Binder variants against a bacterial DinB superfamily protein

Target sequence: MARWPWFERPFRFDYPASKFPELLERWRGTPARLEERLAGVGDEAAARSDGRGWSIKQNVGHLIDLDYLPVRRLGEILAGEATLVAADLTNRRTNEGDHNARPLADLLADFRRGRMAGAAKFEAVPESDWGRAALHPRLKQPMRIVDILHFDSEHDDYHLGRIAELLRTL

Starting binder sequence: GLEEEVRAMLALIKEVLADNPENKDEAEEIMRMIAAKKTRLGELEAAGDPADAAEIELLRGQIKAYEKQLQDMIGFQQKRNRKRAQ

In silico complex, binder last:
């Protein structure tokens, strides 16, 4: 069965910038959700693909590899850049990394560490900056600082869905 | 035409990204989005309504951005495939 494809998803960003605290908590919460869902999953099972995509370890590693992007884009908006950096859709970091060879516990710890560091950077953003924006290079629409958290949380959820699907086939 | 272009590109994606199923699925999604946007763009251009100018410009920008991403995905994998064959 086809999943709802990531790249066709629309983003309206039609909420006020004051949604920022809620979206920060959502974004900050992804490590806890991963850790709960993956509790007790063995390393061999987590490295196994279902033949249709990445393994559990590769999905977690992908989130690690992409977690620089929200922080980079935050910095670009605060610096007044007109257009945000594009995501690396080649998935070079994930495809060249050897995430399947790493313990799942280490991958989860790395993700938590990176995400908590990023969350601290977003938490330091004053309320007056939450609505500042730059152009998203693919969507060709404004993306505010608050919208980075929404967009990346949607991406987290997409990959949690992939992981949940893999868990059902173990 | 557009149908032939889409068919040829989907075949290339399947061949080049055969060993990278996650990127293959994503590249196919991107190609289908390009096709849909080009179809809409062609309709608006044929209609010639000045009220559509903003949508036409948006579609053109989106198509270029999607095409660049697709080209990068294919090119990266082609390079990787050549290295693995050595």
């Amino acid at each position: 069965m086809a999943r709802w494809p990531w790249f066709e998803r629309p983003f309206r960003f039609d909420y006020p910038a004051s949604k920022f605290p809620e979206l920060l908590e959502r974004w900050r919460g992804t490590p806890a959700r991963l850790e709960e869902r993956l509790a007790g999953v063995g390393d061999e099972a987590a490295a196994r693909s279902d033949g249709r995509g990445w393994s559990i370890k590769q999905n977690v590693g992908h989130l690690i590899d992409l977690d620089y992007l929200p922080v980079r884009r935050l910095g670009e908006i605060l610096a007044g850049e007109a257009t945000l950096v594009a995501a690396d859709l080649t998935n070079r970091r994930t495809n060249e990394g050897d995430h399947n060879a790493r313990p799942l516990a280490d991958l989860l710890a790395d993700f938590r560490r990176g995400r908590m560091a990023g969350a601290a950077k977003f938490e330091a953003v004053p309320e007056s900056d939450w609505g500042r924006a730059a152009l998203h290079p693919r969507l060709k629409q404004p993306m505010r600082i608050v919208d980075i958290l929404h967009f990346d949380s949607e991406h987290d959820d997409y990959h949690l869905g992939r992981i949940a699907e893999l868990l059902r086939t173990l | 035409g557009l149908e032939e272009e889409v068919r040829a590109m989907l075949a290339l994606i399947k061949e080049v990204l055969a060993d990278n199923p996650e990127n293959k699925d994503e590249a196919e999604e991107i190609m289908r989005m390009i096709a849909a946007k080009k179809t809409r763009l062609g309709e608006l251009e044929a209609a010639g309504d000045p009220a559509d100018a903003a949508e036409i410009e948006l579609l053109r920008g989106q198509i270029k951005a999607y095409e660049k991403q697709l080209q990068d995905m294919i090119g990266f994998q082609q390079k990787r495939n050549r290295k693995r064959a050595q």

All structures and binding effects described here come from computation rather than measurement.

(1) Methionine 73 to isoleucine: relative to the starting binder, predicted binding improves. Both side chains rest against target Leu89 from helix 3, and the stiffer, branched isoleucine may fit that leucine better. Binder Arg80 loses its contacts with target Asn95, so the contacts alone do not explain the gain. This variant becomes the baseline, the design on which further swaps are made.

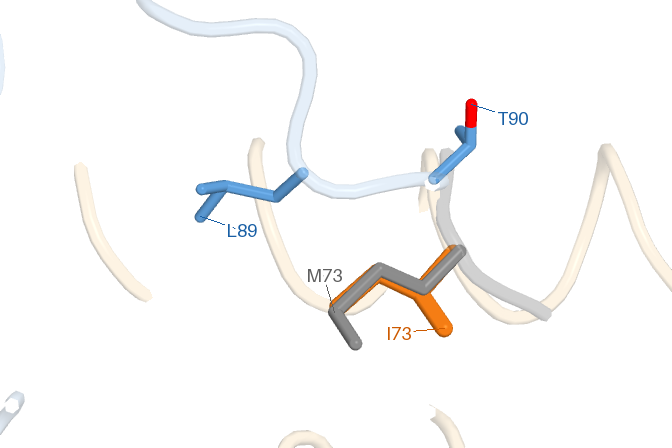
Methionine 73 to isoleucine, with the old side chain in gray, the new one in orange, and target Leu89 and Thr90 in blue. The close-ups each come from a single predicted structure, whose polar contacts are dashed; the text follows the consensus of the predictions, so the two can differ.

(2) For glycine 61 to arginine with tyrosine 66 to aspartate, predicted binding is far lower. In the baseline's helix 3, Gly61 only grazes target Lys140, while Tyr66 lies against target Arg138 and hydrogen-bonds to both that residue and the Phe7 backbone. The variant cannot be placed reliably on the target. Losing the ring or putting a positive charge near a lysine could each be responsible. Neither swap is kept.

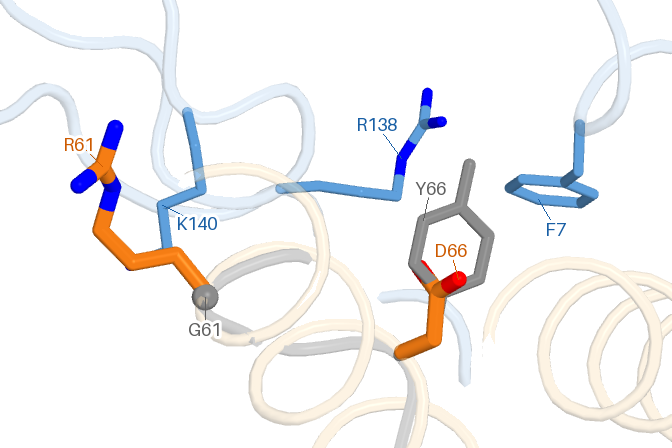
Glycine 61 to arginine and tyrosine 66 to aspartate, overlaid on the earlier pose, with target Phe7, Arg138 and Lys140.

(3) When introduced together, glutamate 29 to phenylalanine and glutamine 62 to histidine greatly impair modelled binding. Binder Glu29, in helix 2, touches target Pro5 and Phe7 and hydrogen-bonds to the backbone of Trp6 and Phe7. Binder Gln62, in helix 3, bonds to the target's Leu139 backbone and leans on Lys140. No dependable pose emerges, but a phenylalanine side chain cannot make such bonds, and histidine may lack glutamine's reach. The baseline stays.

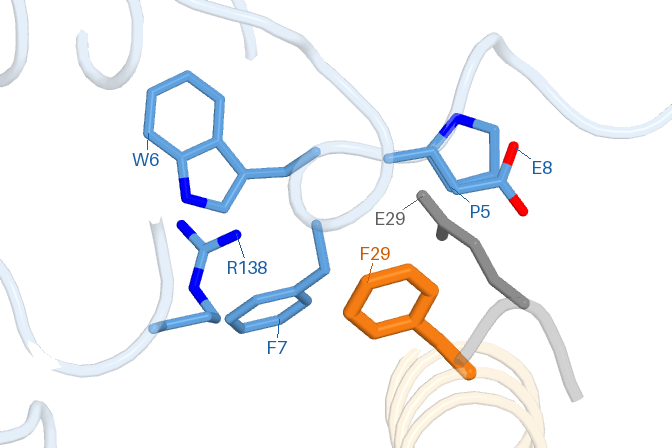
Glutamate 29 to phenylalanine, with target Pro5, Trp6, Phe7, Glu8 and Arg138.

(4) Isoleucine 30 to valine and methionine 33 to valine in the binder: predicted to be on par with the baseline. The smaller helix 2 residues still reach target Phe7 and Glu8 respectively, which may be why the trimming is tolerated. Binder Ile73 loses touch with target Leu89. The pair is not carried forward.

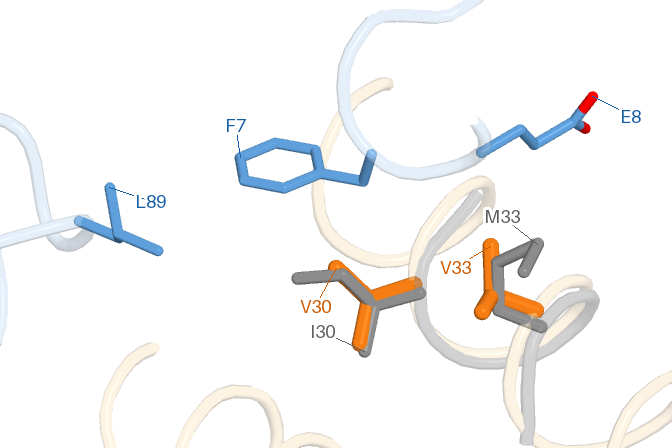
Isoleucine 30 and methionine 33 each to valine, with target Phe7, Glu8 and Leu89.

(5) The variant with glutamate 29 to aspartate and glutamine 69 to glutamate underperforms the baseline in predicted binding. Its pose is uncertain. Aspartate may be too short to reach the target's Trp6 and Phe7 backbone. Binder Gln69, in helix 3, sits against target Leu89 and Arg138, and a charge beside the leucine could also be costly. Both swaps are dropped.

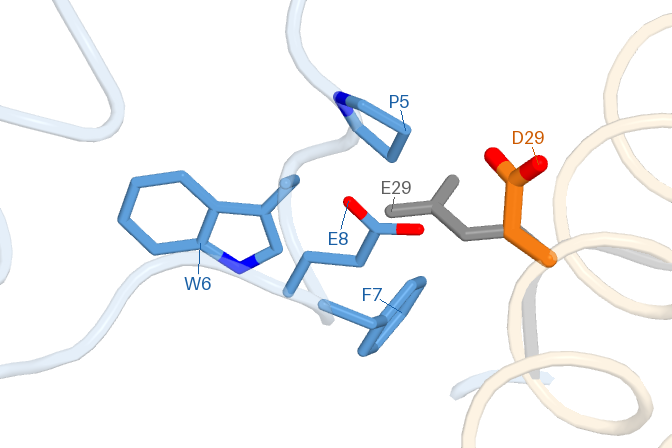
Glutamate 29 to aspartate, with target Pro5, Trp6, Phe7 and Glu8.

(6) Glutamate 29 to tryptophan with glycine 61 to tyrosine: relative to the baseline, computed binding deteriorates sharply. There is no trustworthy pose to inspect. One large ring replaces the group that bonds to the target's Trp6 and Phe7 backbone, and another may crowd target Lys140, but their effects cannot be separated. The baseline is unchanged.

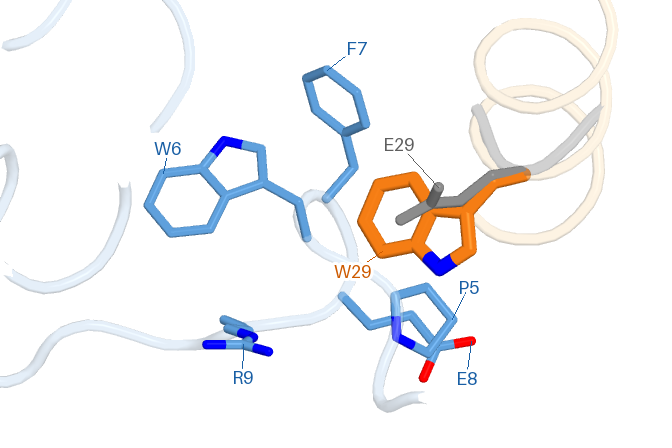
Glutamate 29 to tryptophan, overlaid on the earlier pose, with target Pro5 through Arg9.

(7) For glutamate 22 to glutamine, predicted binding is much higher. Binder Glu22, early in helix 2, rests on target Trp54 and forms a salt bridge with Arg162. Glutamine gives up that bridge, stays against Trp54 and adds a hydrogen bond to its backbone. A neutral amide, able to donate as well as accept hydrogen bonds, appears to suit this target loop better than a carboxylate. The swap joins the baseline.

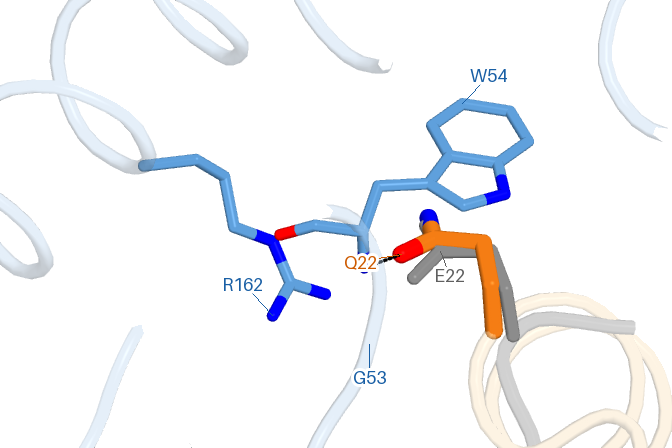
Glutamate 22 to glutamine, with target Gly53, Trp54 and Arg162.

(8) When introduced into this binder, leucine 58 to tyrosine severely impairs predicted binding. Like the leucine, this helix 3 tyrosine contacts target Lys140, and it adds a hydrogen bond to the Leu139 backbone. However, binder Gln22 loses its bond to target Trp54, suggesting that the larger ring shifts how the binder sits. Leu58 stays.

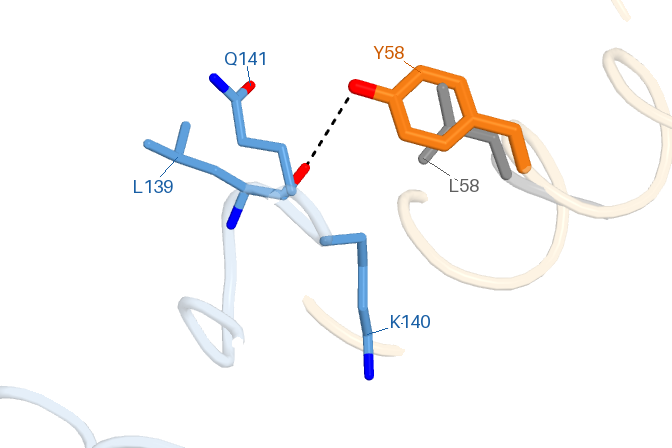
Leucine 58 to tyrosine, with target Leu139, Lys140 and Gln141.

(9) Isoleucine 73 to valine in the binder: expected to bind about as well as the baseline. Valine is one carbon smaller but still meets target Leu89, so either branched hydrophobic side chain seems sufficient. The baseline retains Ile73.

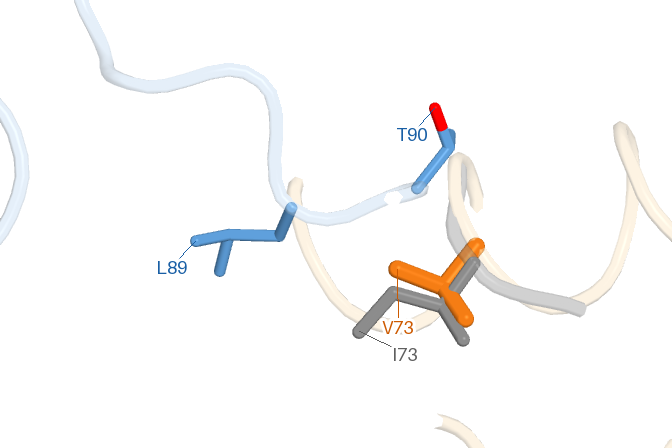
Isoleucine 73 to valine, with target Leu89 and Thr90.

(10) The variant with glutamate 29 to phenylalanine and glutamine 62 to serine falls short of the baseline in modelled binding. The binder docks differently: Phe29 lies against target Arg72, and Ser62 hydrogen-bonds to the backbone of target Ala79. The bonds these positions make to target Trp6, Phe7 and Leu139 in the baseline are gone, suggesting that they help hold the original pose. Neither swap is kept.

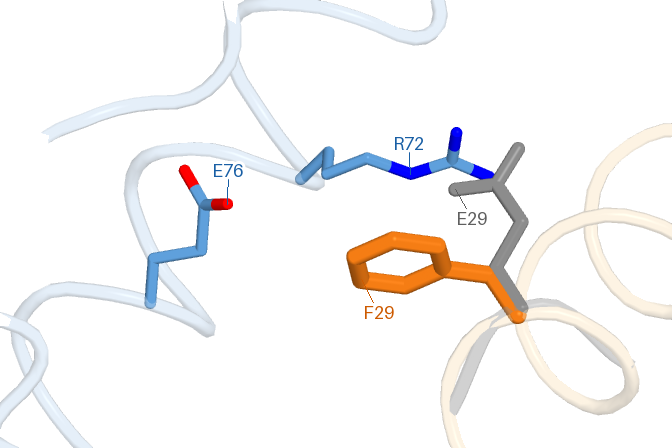
Glutamate 29 to phenylalanine, with the earlier binder overlaid on the variant's pose beside target Arg72 and Glu76.

(11) Methionine 33 to asparagine: relative to the baseline, predicted binding deteriorates. The side chain exchanges its contact with target Glu8 for a hydrogen bond to the Phe7 backbone, and binder Tyr66 also gains a bond to that backbone. These bonds may not repay the lost packing and the cost of stripping water from an amide. The swap is dropped.

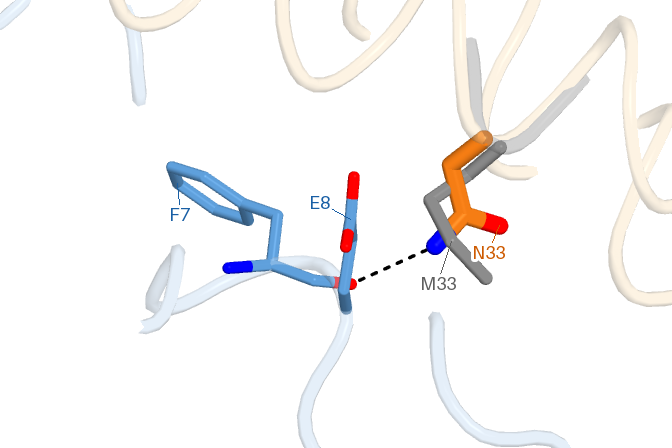
Methionine 33 to asparagine, with target Phe7 and Glu8.

(12) For isoleucine 30 to tyrosine, computed binding is far lower. Isoleucine touches target Phe7, whereas tyrosine also reaches Leu89 and Arg138. Meanwhile, binder Ala65 loses contact with target Arg138, so the ring may act as a wedge in a space suited to isoleucine or valine. Ile30 stays.

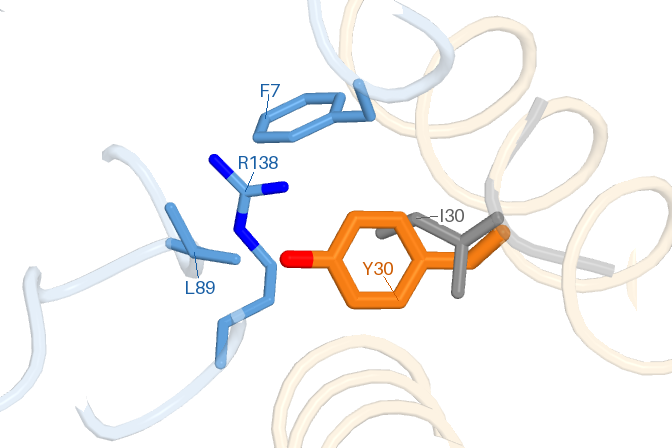
Isoleucine 30 to tyrosine, with target Phe7, Leu89 and Arg138.

(13) When introduced together, glutamate 29 to glutamine and methionine 33 to valine improve predicted binding. Gln29 preserves glutamate's contacts with target Pro5, Trp6 and Phe7 and adds a hydrogen bond to Tyr158, while Val33 still meets target Glu8. Elsewhere, binder Pro21 gains contact with target Gly53, and binder Gln69 bonds to target Arg138. The extra bonds plausibly help, though neither swap is tested alone. Both enter the baseline.

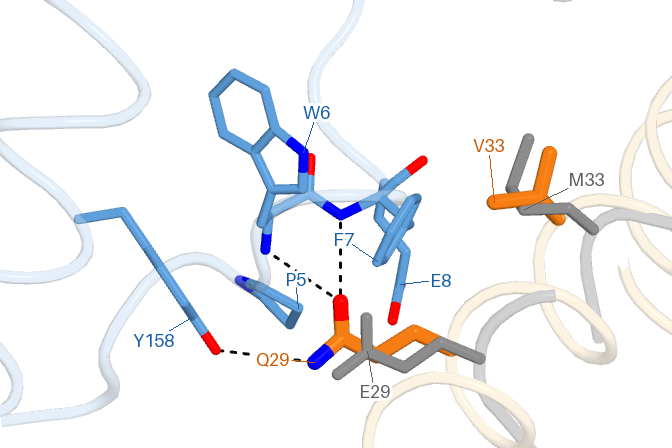
Glutamate 29 to glutamine and methionine 33 to valine, with target Pro5 through Glu8 and Tyr158.

(14) Arginine 32 to histidine in the binder: predicted to be roughly level with the baseline. Arg32, in helix 2, lies along target Glu8 and forms a salt bridge with it, whereas histidine hardly reaches it. The bridge apparently contributes little, as is common for charge pairs exposed to water. The baseline keeps Arg32.

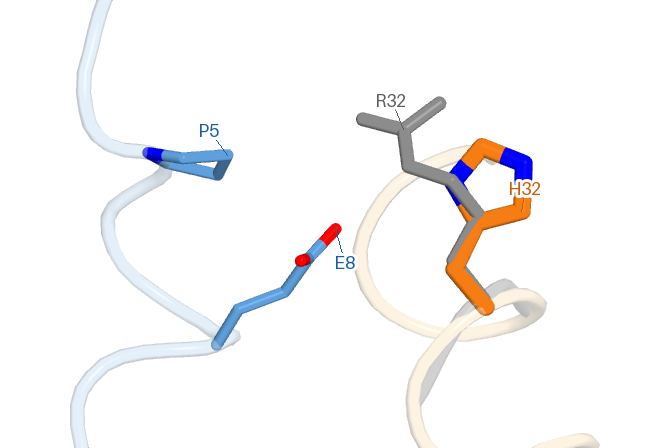
Arginine 32 to histidine, with target Pro5 and Glu8.

(15) The variant with glutamine 69 to glycine and phenylalanine 76 to tyrosine outperforms the baseline in predicted binding. Glycine gives up hydrogen bonds to target Arg138 and the Ala87 backbone, and only brushes Leu89. Further along helix 3, tyrosine keeps the ring's contacts with target Thr90 and Arg92, extends to Asn95 and Glu96, and hydrogen-bonds to Glu96. Its hydroxyl may outweigh the losses at position 69, but the swaps are only tested together. Both are kept.

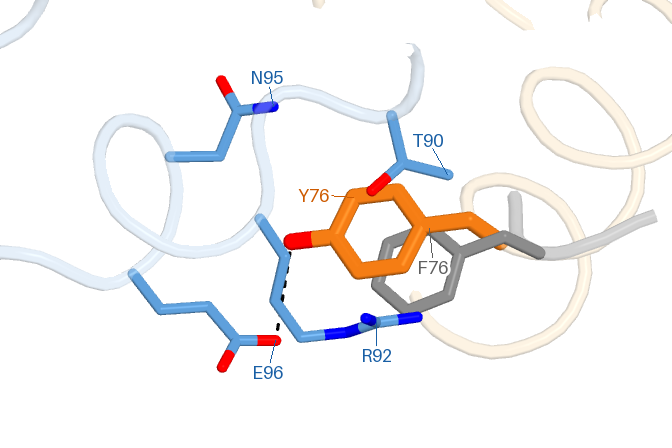
Phenylalanine 76 to tyrosine, with target Thr90, Arg92, Asn95 and Glu96.

The best design overall is variant 15, which is predicted to bind far better than the start and has a confidently modelled interface. Its changed residues are Gln22, Gln29, Val33, Gly69, Ile73 and Tyr76.

Final binder sequence: GLEEEVRAMLALIKEVLADNPQNKDEAEQIMRVIAAKKTRLGELEAAGDPADAAEIELLRGQIKAYEKGLQDIIGYQQKRNRKRAQ

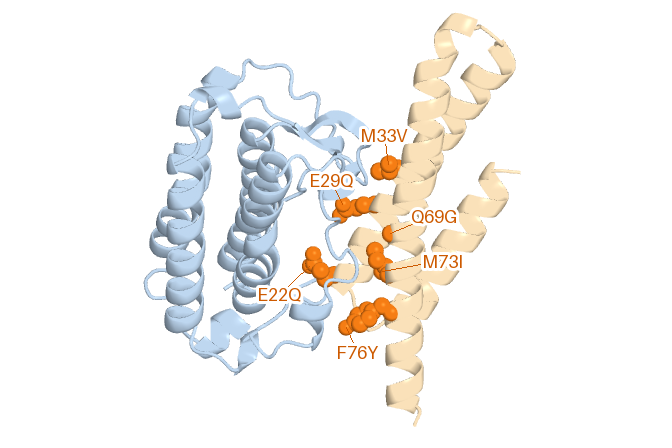
The final complex, with the target in pale blue, the binder in pale orange, and side chains that differ from the start as orange spheres.

Against this target, the predictions favor two helices that pair backbone-directed hydrogen bonds with compact hydrophobic contacts. On binder helix 2, they favor glutamine at 22 for target Trp54, and glutamine at 29 for target Trp6, Phe7 and Tyr158. Modest nonpolar side chains suit positions 30 and 33, against target Phe7 and Glu8. Binder Asn23 and Glu26 bond to target Asn91, though no alternatives are tested.

On helix 3, the favored arrangement has leucine at 58 and glutamine at 62 by target Lys140, and tyrosine at 66 on target Arg138. Isoleucine or valine at 73 covers target Leu89, and tyrosine at 76 reaches target Glu96. The salt bridge at binder position 32 appears dispensable, as does the side chain at 69 when Tyr76 is present.

The predictions argue against tyrosine at binder positions 30 and 58 and asparagine at 33, even though each makes new contacts. On the weaker evidence of paired swaps, they also disfavor aromatic or shortened side chains at 29, large ones at 61, glutamate at 69, and replacing Gln62 or Tyr66.